The target is a YbaB/EbfC DNA-binding family protein from Kibdelosporangium.

Target sequence: MSPSLDDLAALHRRVAEISVSVTAPRKIVTVTVGQHGQITDLQFPSSAYLGLTPADLATTVMRTLRQAQAQARERVATLLAPVVPPHFDLTGPLPVETDEPDESGIFRKLIS

Starting minibinder sequence: SEEMERRVKKLFSRVKDVFLQFFPANVARIFANVVTDRVMAFPEKKALEAATYFIEQQGKEQGKTDKEIKEIVRKVKKAIREFFAQ

Backbone model:
């Protein structure tokens, strides 16, 4: 059954509204991303970040960002499931961004 | 990221321009949004497959011939490949 034009417009609107926030352990940092994985907010919800070296803080921020991006991608993929080919693996290694050996499924990179 | 937003807008515009050759403006805009959502959700290979699947389904629904659908797919896939090449 093919979706109507109104269904497609509504689906796009729901995708555009996606916003995902992830907070690191001990409330070190909260990162918020939109439907494309773009950073829309970065907060230090407490003074806990002061307990980390700059290198460890940077690592924590990047890990939290990657987690937020993965969750956003999963939400987009879930919304798109009714309108993609049925064999599409929407929950698999979607962060595989190298693509050259994508058929073999070996390499990965993150959207940034 | 300002650069990512610029790239996404360029992709949308190029895909919409292809759809405008075959569909009314309101339809072309909706279809371009759908394709752009798919490009941003998937790696390049899956994005190409998802876009192709969508165009084939909706092209038939909107009364396009097989020849027209193949031309739309070719042009849209070119735009998608160029997006990922940047």
């Amino acid at each position: 059954m093919s979706p109507s034009l109104d269904d497609l417009a509504a689906l796009h609107r729901r995708v555009a509204e996606i916003s995902v926030s992830v907070t690191a352990p001990r409330k070190i940092v909260t990162v918020t991303v939109g439907q494309h994985g773009q950073i829309t907010d970065l907060q230090f919800p407490s003074s806990a970040y002061l307990g980390l070296t700059p290198a460890d803080l940077a690592t924590t921020v990047m890990r939290t960002l990657r987690q937020a991006q993965a969750q956003a991608r999963e939400r987009v993929a879930t919304l798109l499931a009714p309108v993609v080919p049925p064999h599409f693996d929407l929950t698999g290694p979607l962060p595989v961004e190298t693509d050259e050996p994508d058929e073999s499924g070996i390499f990965r990179k993150l959207i940034s | 990221s300002e650069e990512m937003e610029r790239r996404v807008k360029k992709l949308f515009s190029r895909v919409k321009d292809v759809f405008l050759q075959f569909f009314p403006a309101n339809v072309a805009r909706i279809f371009a949004n759908v394709v752009t959502d798919r490009v941003m959700a998937f790696p390049e290979k899956k994005a190409l497959e998802a876009a192709t699947y969508f165009i084939e389904q909706q092209g038939k629904e909107q009364g396009k011939t097989d020849k027209e659908i193949k031309e739309i797919v070719r042009k849209v896939k070119k735009a998608i490949r160029e997006f990922f090449a940047q």

All structures and outcomes here come from a predictive model rather than from measurement, and real binding may differ.

## Candidate 1

What does V8E/R14G, in the binder's first helix, do to the starting design?

Prediction: Predicted affinity rises, and this candidate becomes the parent sequence. Binder V8 only grazes target H36, whereas E8 lies against it and forms a hydrogen bond. Position 14 has no steady target contact before or after. The new bond is a plausible cause, although the substitutions are not tested separately and some contacts elsewhere are lost.

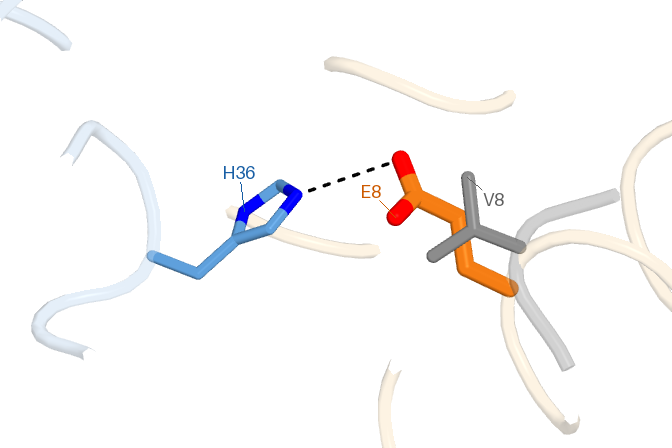
V8E beside target H36, with the old side chain gray, the new one orange and the target blue. Each close-up shows one of several predicted models, with close polar atoms joined by dashes; the text goes by what most predictions agree on, which may be fewer bonds.

## Candidate 2

How does the binder respond to M40P/F42Y, in helix 2 and the following loop?

Prediction: It underperforms badly in silico. Binder position 40 still touches target H36, but the pose shifts and the ring at 42 moves from target L80 to F88. Proline lacks the backbone NH that a helix uses for hydrogen bonding and may distort this segment, though either substitution could be responsible.

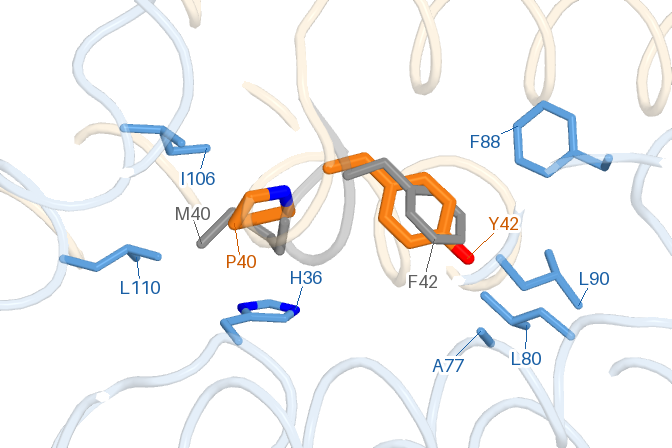
M40P/F42Y near target H36, L80 and F88, with the old binder laid onto the new pose.

## Candidate 3

What if F42E puts a charge in that loop?

Prediction: Predicted affinity is about unchanged, and the parent sequence stays. The binder loses the contact of F42 with target L80, and E42 only brushes target A77. In the shifted pose, binder D37 replaces E8 as hydrogen-bond partner to target H36 and also reaches target V15, which may offset the loss.

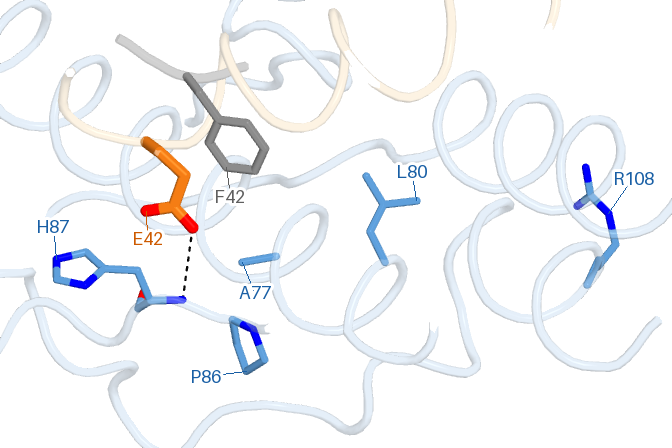
F42E with target residues including A77 and L80.

## Candidate 4

What follows from R38L in helix 2?

Prediction: The candidate is far superior by the score and becomes the parent sequence. Both side chains meet target L80, but with leucine the binder settles differently. Its V34 reaches target V83, its D37 reaches target V15, and its K46 forms a salt bridge with target D89, while its F42 leaves target L80. Removing a long, charged side chain from a nonpolar patch probably permits this fit.

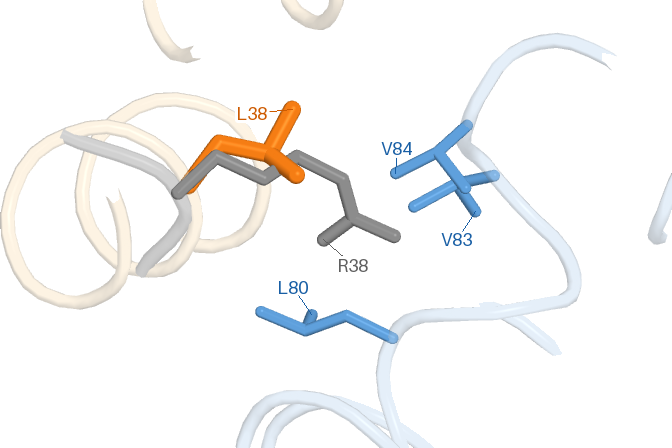
R38L near target L80, V83 and V84, with the old binder laid onto the new pose.

## Candidate 5

How does F31A/V34F/P43L/E49M, spanning helix 2 to helix 3, fare?

Prediction: Predicted affinity falls sharply. Binder F31 rests on target L5 and L8, and alanine holds neither. The larger binder F34 adds target L80, but the pose moves and binder K46 loses its bonds to target D89. Binder L43 has no steady partner, and M49 keeps target F88. Lost packing at 31 and crowding at 34 are reasonable suspects, neither of them isolated.

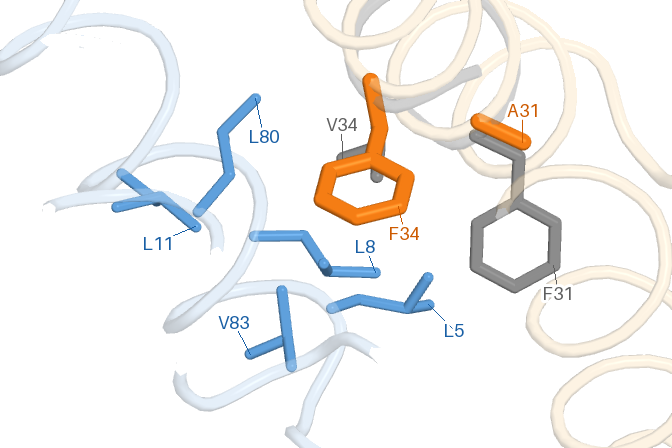
F31A and V34F among target L5, L8, L11, L80 and V83.

## Candidate 6

Does lengthening an acidic side chain in helix 2 with D37E matter?

Prediction: The candidate is level by the score and is not kept. Glutamate preserves the hydrogen bond to target H12 and the contact with target V15. As the pose adjusts, target L80 passes from binder position 37 to F42. The extra carbon seems tolerable with the carboxylate retained.

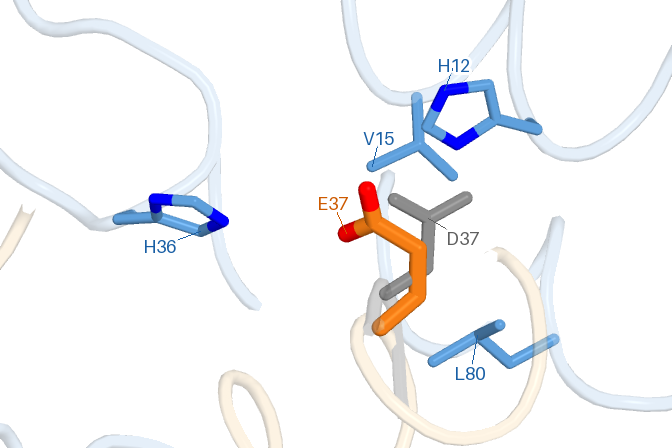
D37E with target H12, V15, H36 and L80.

## Candidate 7

What is the effect of V27A/K46L, in helices 2 and 3?

Prediction: Predicted affinity holds roughly steady, and the parent sequence stands. Binder A27 still reaches target L5. Leucine at 46 stays on target F88 but gives up lysine's salt bridge and backbone hydrogen bond to target D89. Those bonds may be dispensable, or new contacts from binder I30 to target L5 and binder F42 to target V84 may compensate.

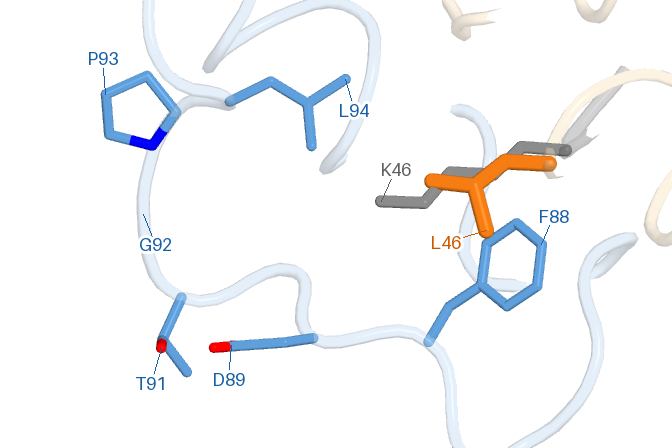
K46L beside target residues including F88, D89 and T91.

## Candidate 8

What happens when F54Y adds a hydroxyl in helix 3?

Prediction: The candidate matches the parent sequence in silico and is set aside. Either ring sits against target L8 and V83, suggesting that the aromatic surface is what counts. Nearby changes, including loss of the hydrogen bond from binder Q58 to the backbone of target P3, have little net effect.

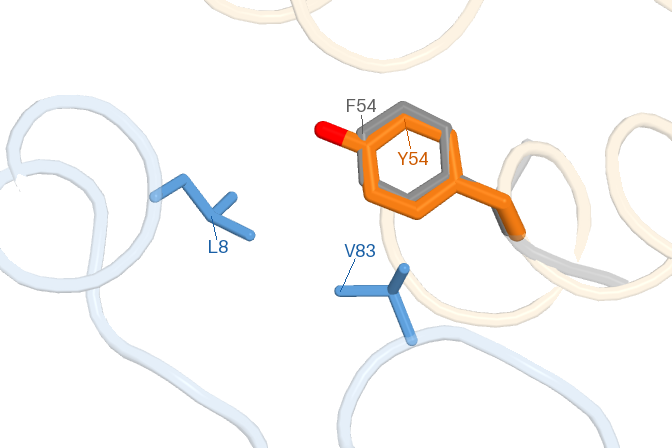
F54Y with target L8 and V83.

## Candidate 9

How does E49I, from charged to nonpolar in helix 3, compare?

Prediction: It is about equal by the score and is not adopted. Both side chains lean on target F88, and no other contact changes. Added hydrophobicity apparently earns nothing here.

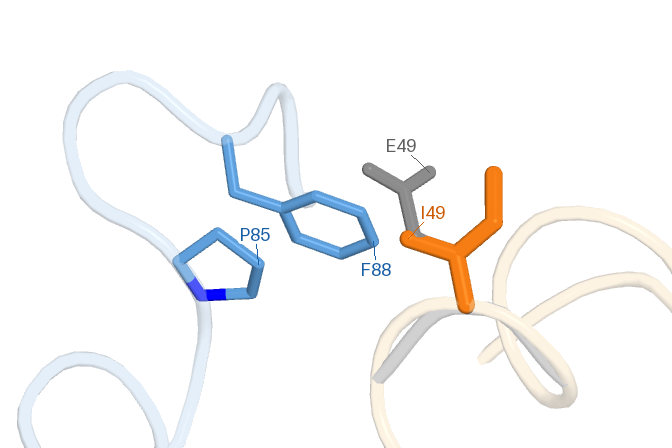
E49I near target P85 and F88, with the old binder laid onto the new pose.

## Candidate 10

What does an aromatic ring do in helix 2, as in D37Y?

Prediction: The candidate is far inferior by the score. Tyrosine keeps the hydrogen bond to target H12 and the contacts with target V15 and L80, so its own partners hardly explain the drop. However, the pose shifts and binder M40 leaves target H36. Since glutamate is tolerated, this site may need a negative charge or a slimmer side chain.

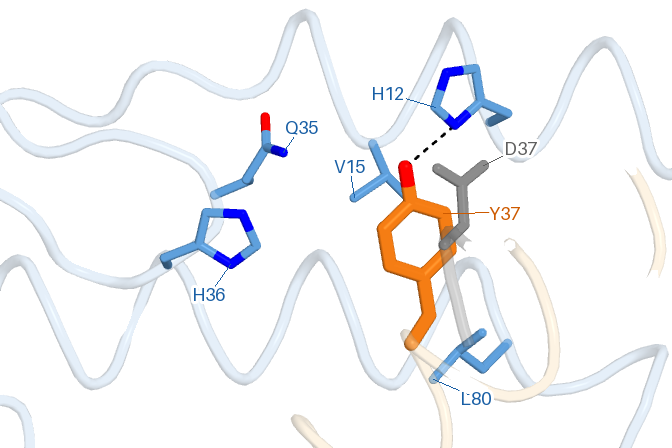
D37Y among target H12, V15, Q35, H36 and L80.

## Candidate 11

What if L38S makes this helix 2 position small and polar?

Prediction: Predicted affinity barely moves, and leucine is retained. Serine only skims target L80, while binder F42 picks up target L80 and V84. This suggests that the gain from R38L owes more to removing arginine than to leucine's own packing.

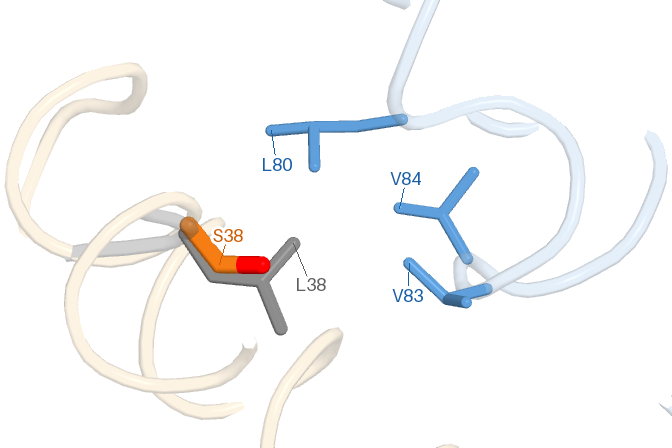
L38S with target L80, V83 and V84.

## Candidate 12

How does M40K/F42Y perform?

Prediction: It performs about as well in silico as the parent sequence, which remains. Binder K40 hydrogen-bonds to target H36 and binder Y42 to target D89, but in the altered pose binder K46 loses its own bonds to D89. Tolerance of tyrosine here points toward proline as the trouble in candidate 2, although the parent sequences differ.

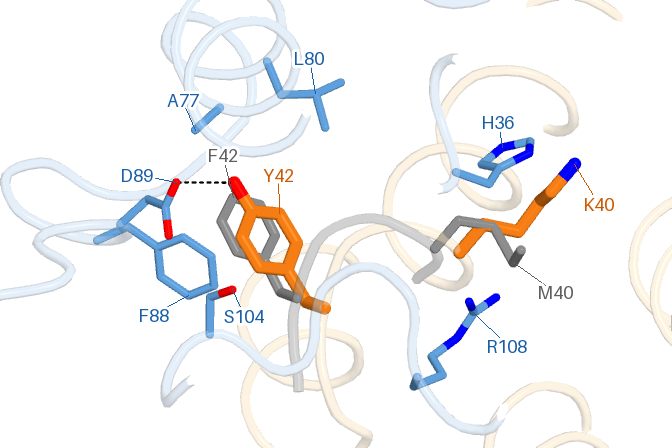
M40K/F42Y with target residues including H36, F88 and D89.

## Candidate 13

What comes of Q58Y in helix 3?

Prediction: The result is essentially a tie by the score, so glutamine stays. Tyrosine maintains the hydrogen bond to the backbone of target P3 and the contact with target L8, and spreads over target S2 and P3. Meanwhile binder V34 parts from target V83, perhaps cancelling any benefit.

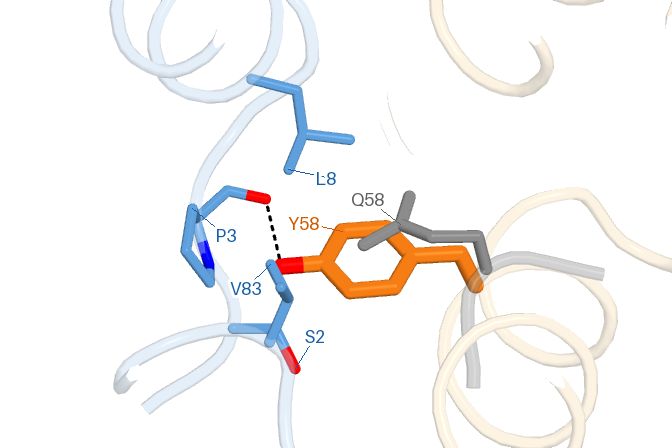
Q58Y with target S2, P3, L8 and V83.

## Candidate 14

What does K16E/D17N/A79V/F84V, in binder helices 1 and 4, change?

Prediction: The candidate outperforms the parent sequence in silico and replaces it. None of these positions touches the target steadily, before or after, so direct contacts do not explain the gain. Elsewhere, binder M4 now meets target H36 and binder I30 meets target L5. An adjustment of the helical bundle is possible, but no single substitution can be credited.

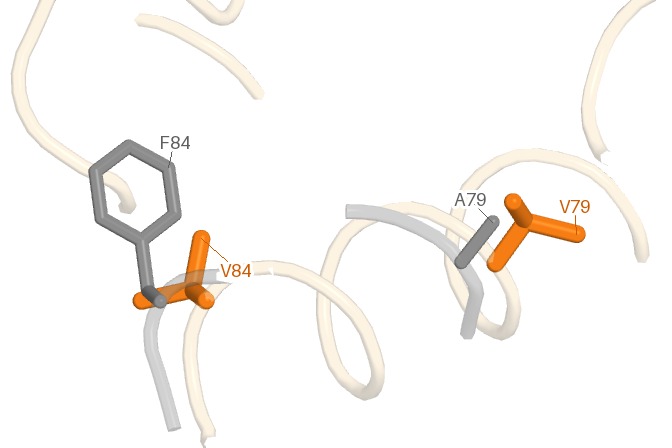
Binder substitutions A79V and F84V, with no target residue close enough to draw.

## Candidate 15

How does helix 2 take I30L/F31I/N33D/L38M?

Prediction: Predicted affinity falls. Binder L30 lacks isoleucine's contact with target L8, and I31 loses the ring's hold on target L5 and L8. Binder D33 remains by target H12, while M38 keeps target V83 but not L80. Binder Q58 also detaches from target P3 and L8. Thinner packing around target L8 is a likely cause, echoing candidate 5, though F31 is never changed alone.

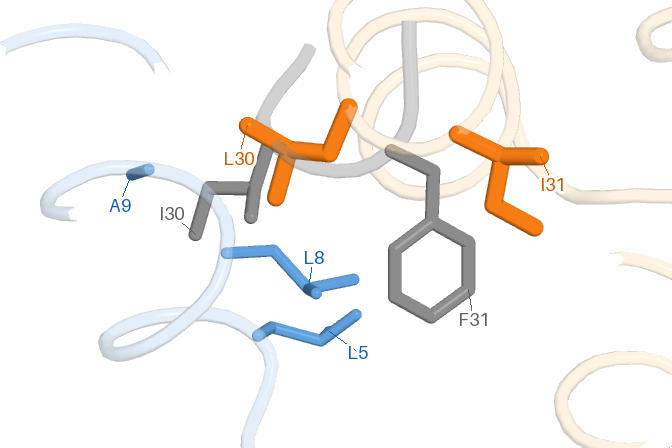
I30L and F31I with target L5, L8 and A9.

## Candidate 16

What results from P43D/A50G, in the loop and helix 3?

Prediction: There is little change in silico, and the pair is not carried forward. Binder position 43 has no lasting target contact in either form. The methyl group of binder A50 tucks against target V84 and F88, which glycine scarcely reaches, so that packing appears to contribute little.

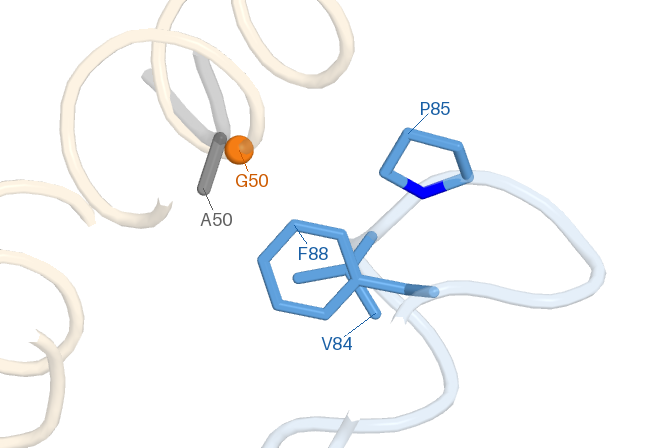
A50G near target V84, P85 and F88.

## Candidate 17

Where does I30W/L38Y/Y53M/Q62F, across helices 2 and 3, leave the binder?

Prediction: It underperforms by a wide margin in silico. The model cannot place it reliably, so its contacts are unknown. In the parent sequence, binder I30 fits against target L5, L8 and A9, L38 against target L80 and V83, and Y53 along target V83 to P86, while Q62 grazes target L5. Large rings at 30 and 38 might crowd the interface, and losing the ring at 53 might loosen it.

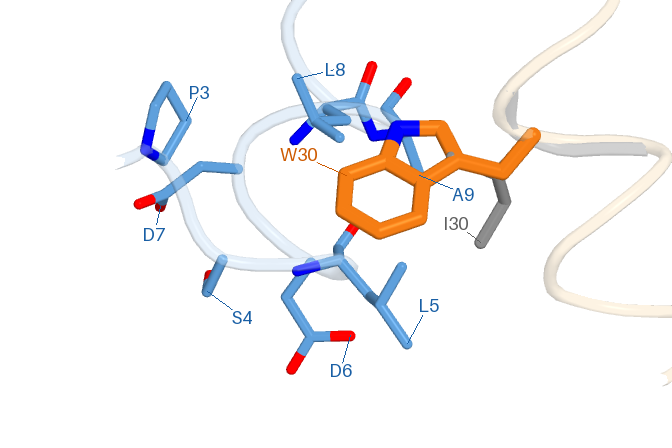
I30W near target L5, L8 and A9, with the candidate laid onto the earlier design's pose.

## Candidate 18

And what of L38K/E49D/Y53N/Q62F, in the same helices?

Prediction: Predicted affinity falls steeply. Again, no dependable pose emerges from which to read contacts. Lysine returns a positive charge to the position facing target L80 and V83, aspartate shortens the side chain that meets target F88, and asparagine removes the ring along target V83 to P86. Any of these could contribute, as could Q62F.

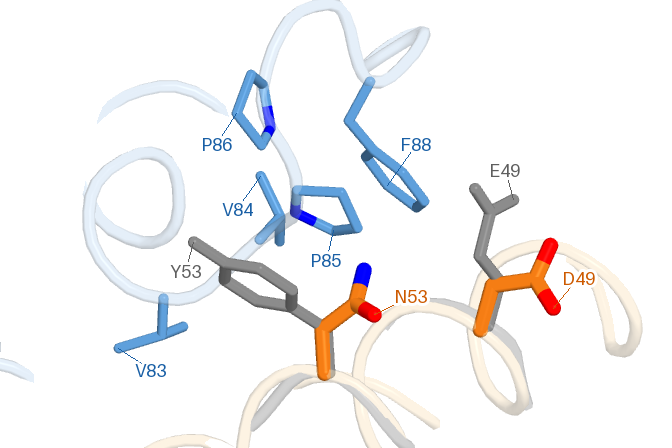
E49D and Y53N near target V83 to P86 and F88, with the candidate laid onto the earlier design's pose.

## Candidate 19

What does Q62F, in helix 3, do alone?

Prediction: It is comparable by the score, and the parent sequence is kept. Phenylalanine makes fuller contact with target L5 than glutamine does, while binder Q58 lets go of target P3 and L8. Q62F by itself therefore seems unlikely to account for the two preceding results.

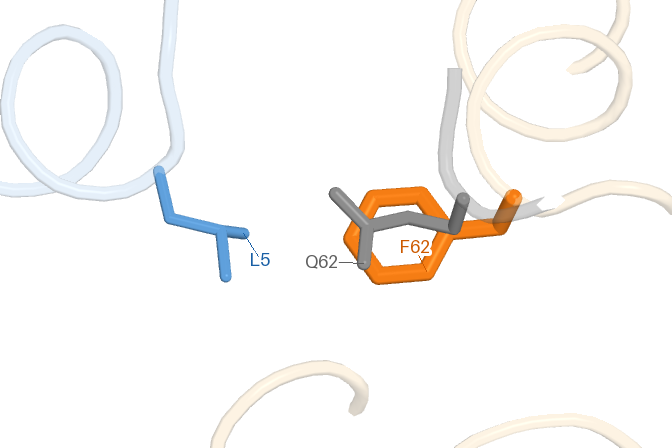
Q62F beside target L5.

## What the target wants from a binder

The best design is candidate 14, which carries V8E/R14G/K16E/D17N/R38L/A79V/F84V and is far superior to the start by the score.

Final sequence: SEEMERREKKLFSGVENVFLQFFPANVARIFANVVTDLVMAFPEKKALEAATYFIEQQGKEQGKTDKEIKEIVRKVKKVIREFVAQ

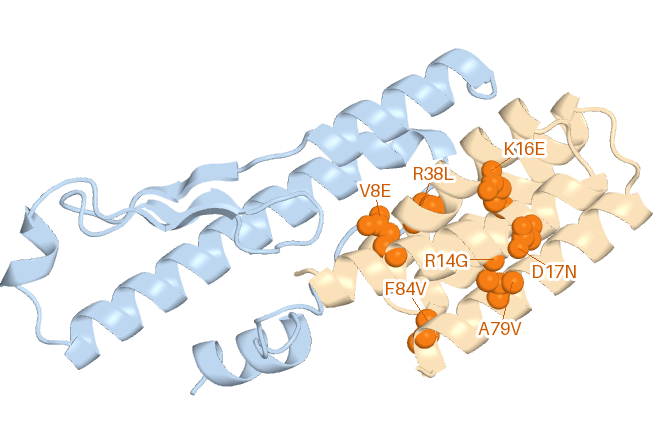
The final complex, with the target pale blue, the binder pale orange and the side chains that differ from the start as orange spheres.

The predictions favor a largely nonpolar face on binder helices 2 and 3. Binder V27, I30, F31, V34 and F54 together cover target L5 and L8, binder L38 meets target L80 and V83, and binder Y53 lies along target V83 to P86. Aromatic rings at 31 and 53 look worth keeping, although they are only ever replaced alongside other residues. Position 54 accepts phenylalanine or tyrosine. The clearest preference is at 38, where a modest, uncharged side chain, leucine or serine, is favored over arginine.

Around this face, the predictions favor polar partners for the target's histidines: aspartate or glutamate at binder 37 for H12, and probably glutamate at binder 8 for H36. Binder positions 42, 46, 49 and 50, near target F88, are more forgiving, as are 58 and 62, and even the salt bridge to target D89 can be traded away.

The choices to avoid are arginine at binder 38 and tyrosine at 37. Less certain evidence from combined substitutions also argues against proline at 40, lysine at 38, and bulky rings at 30, 34 or 38.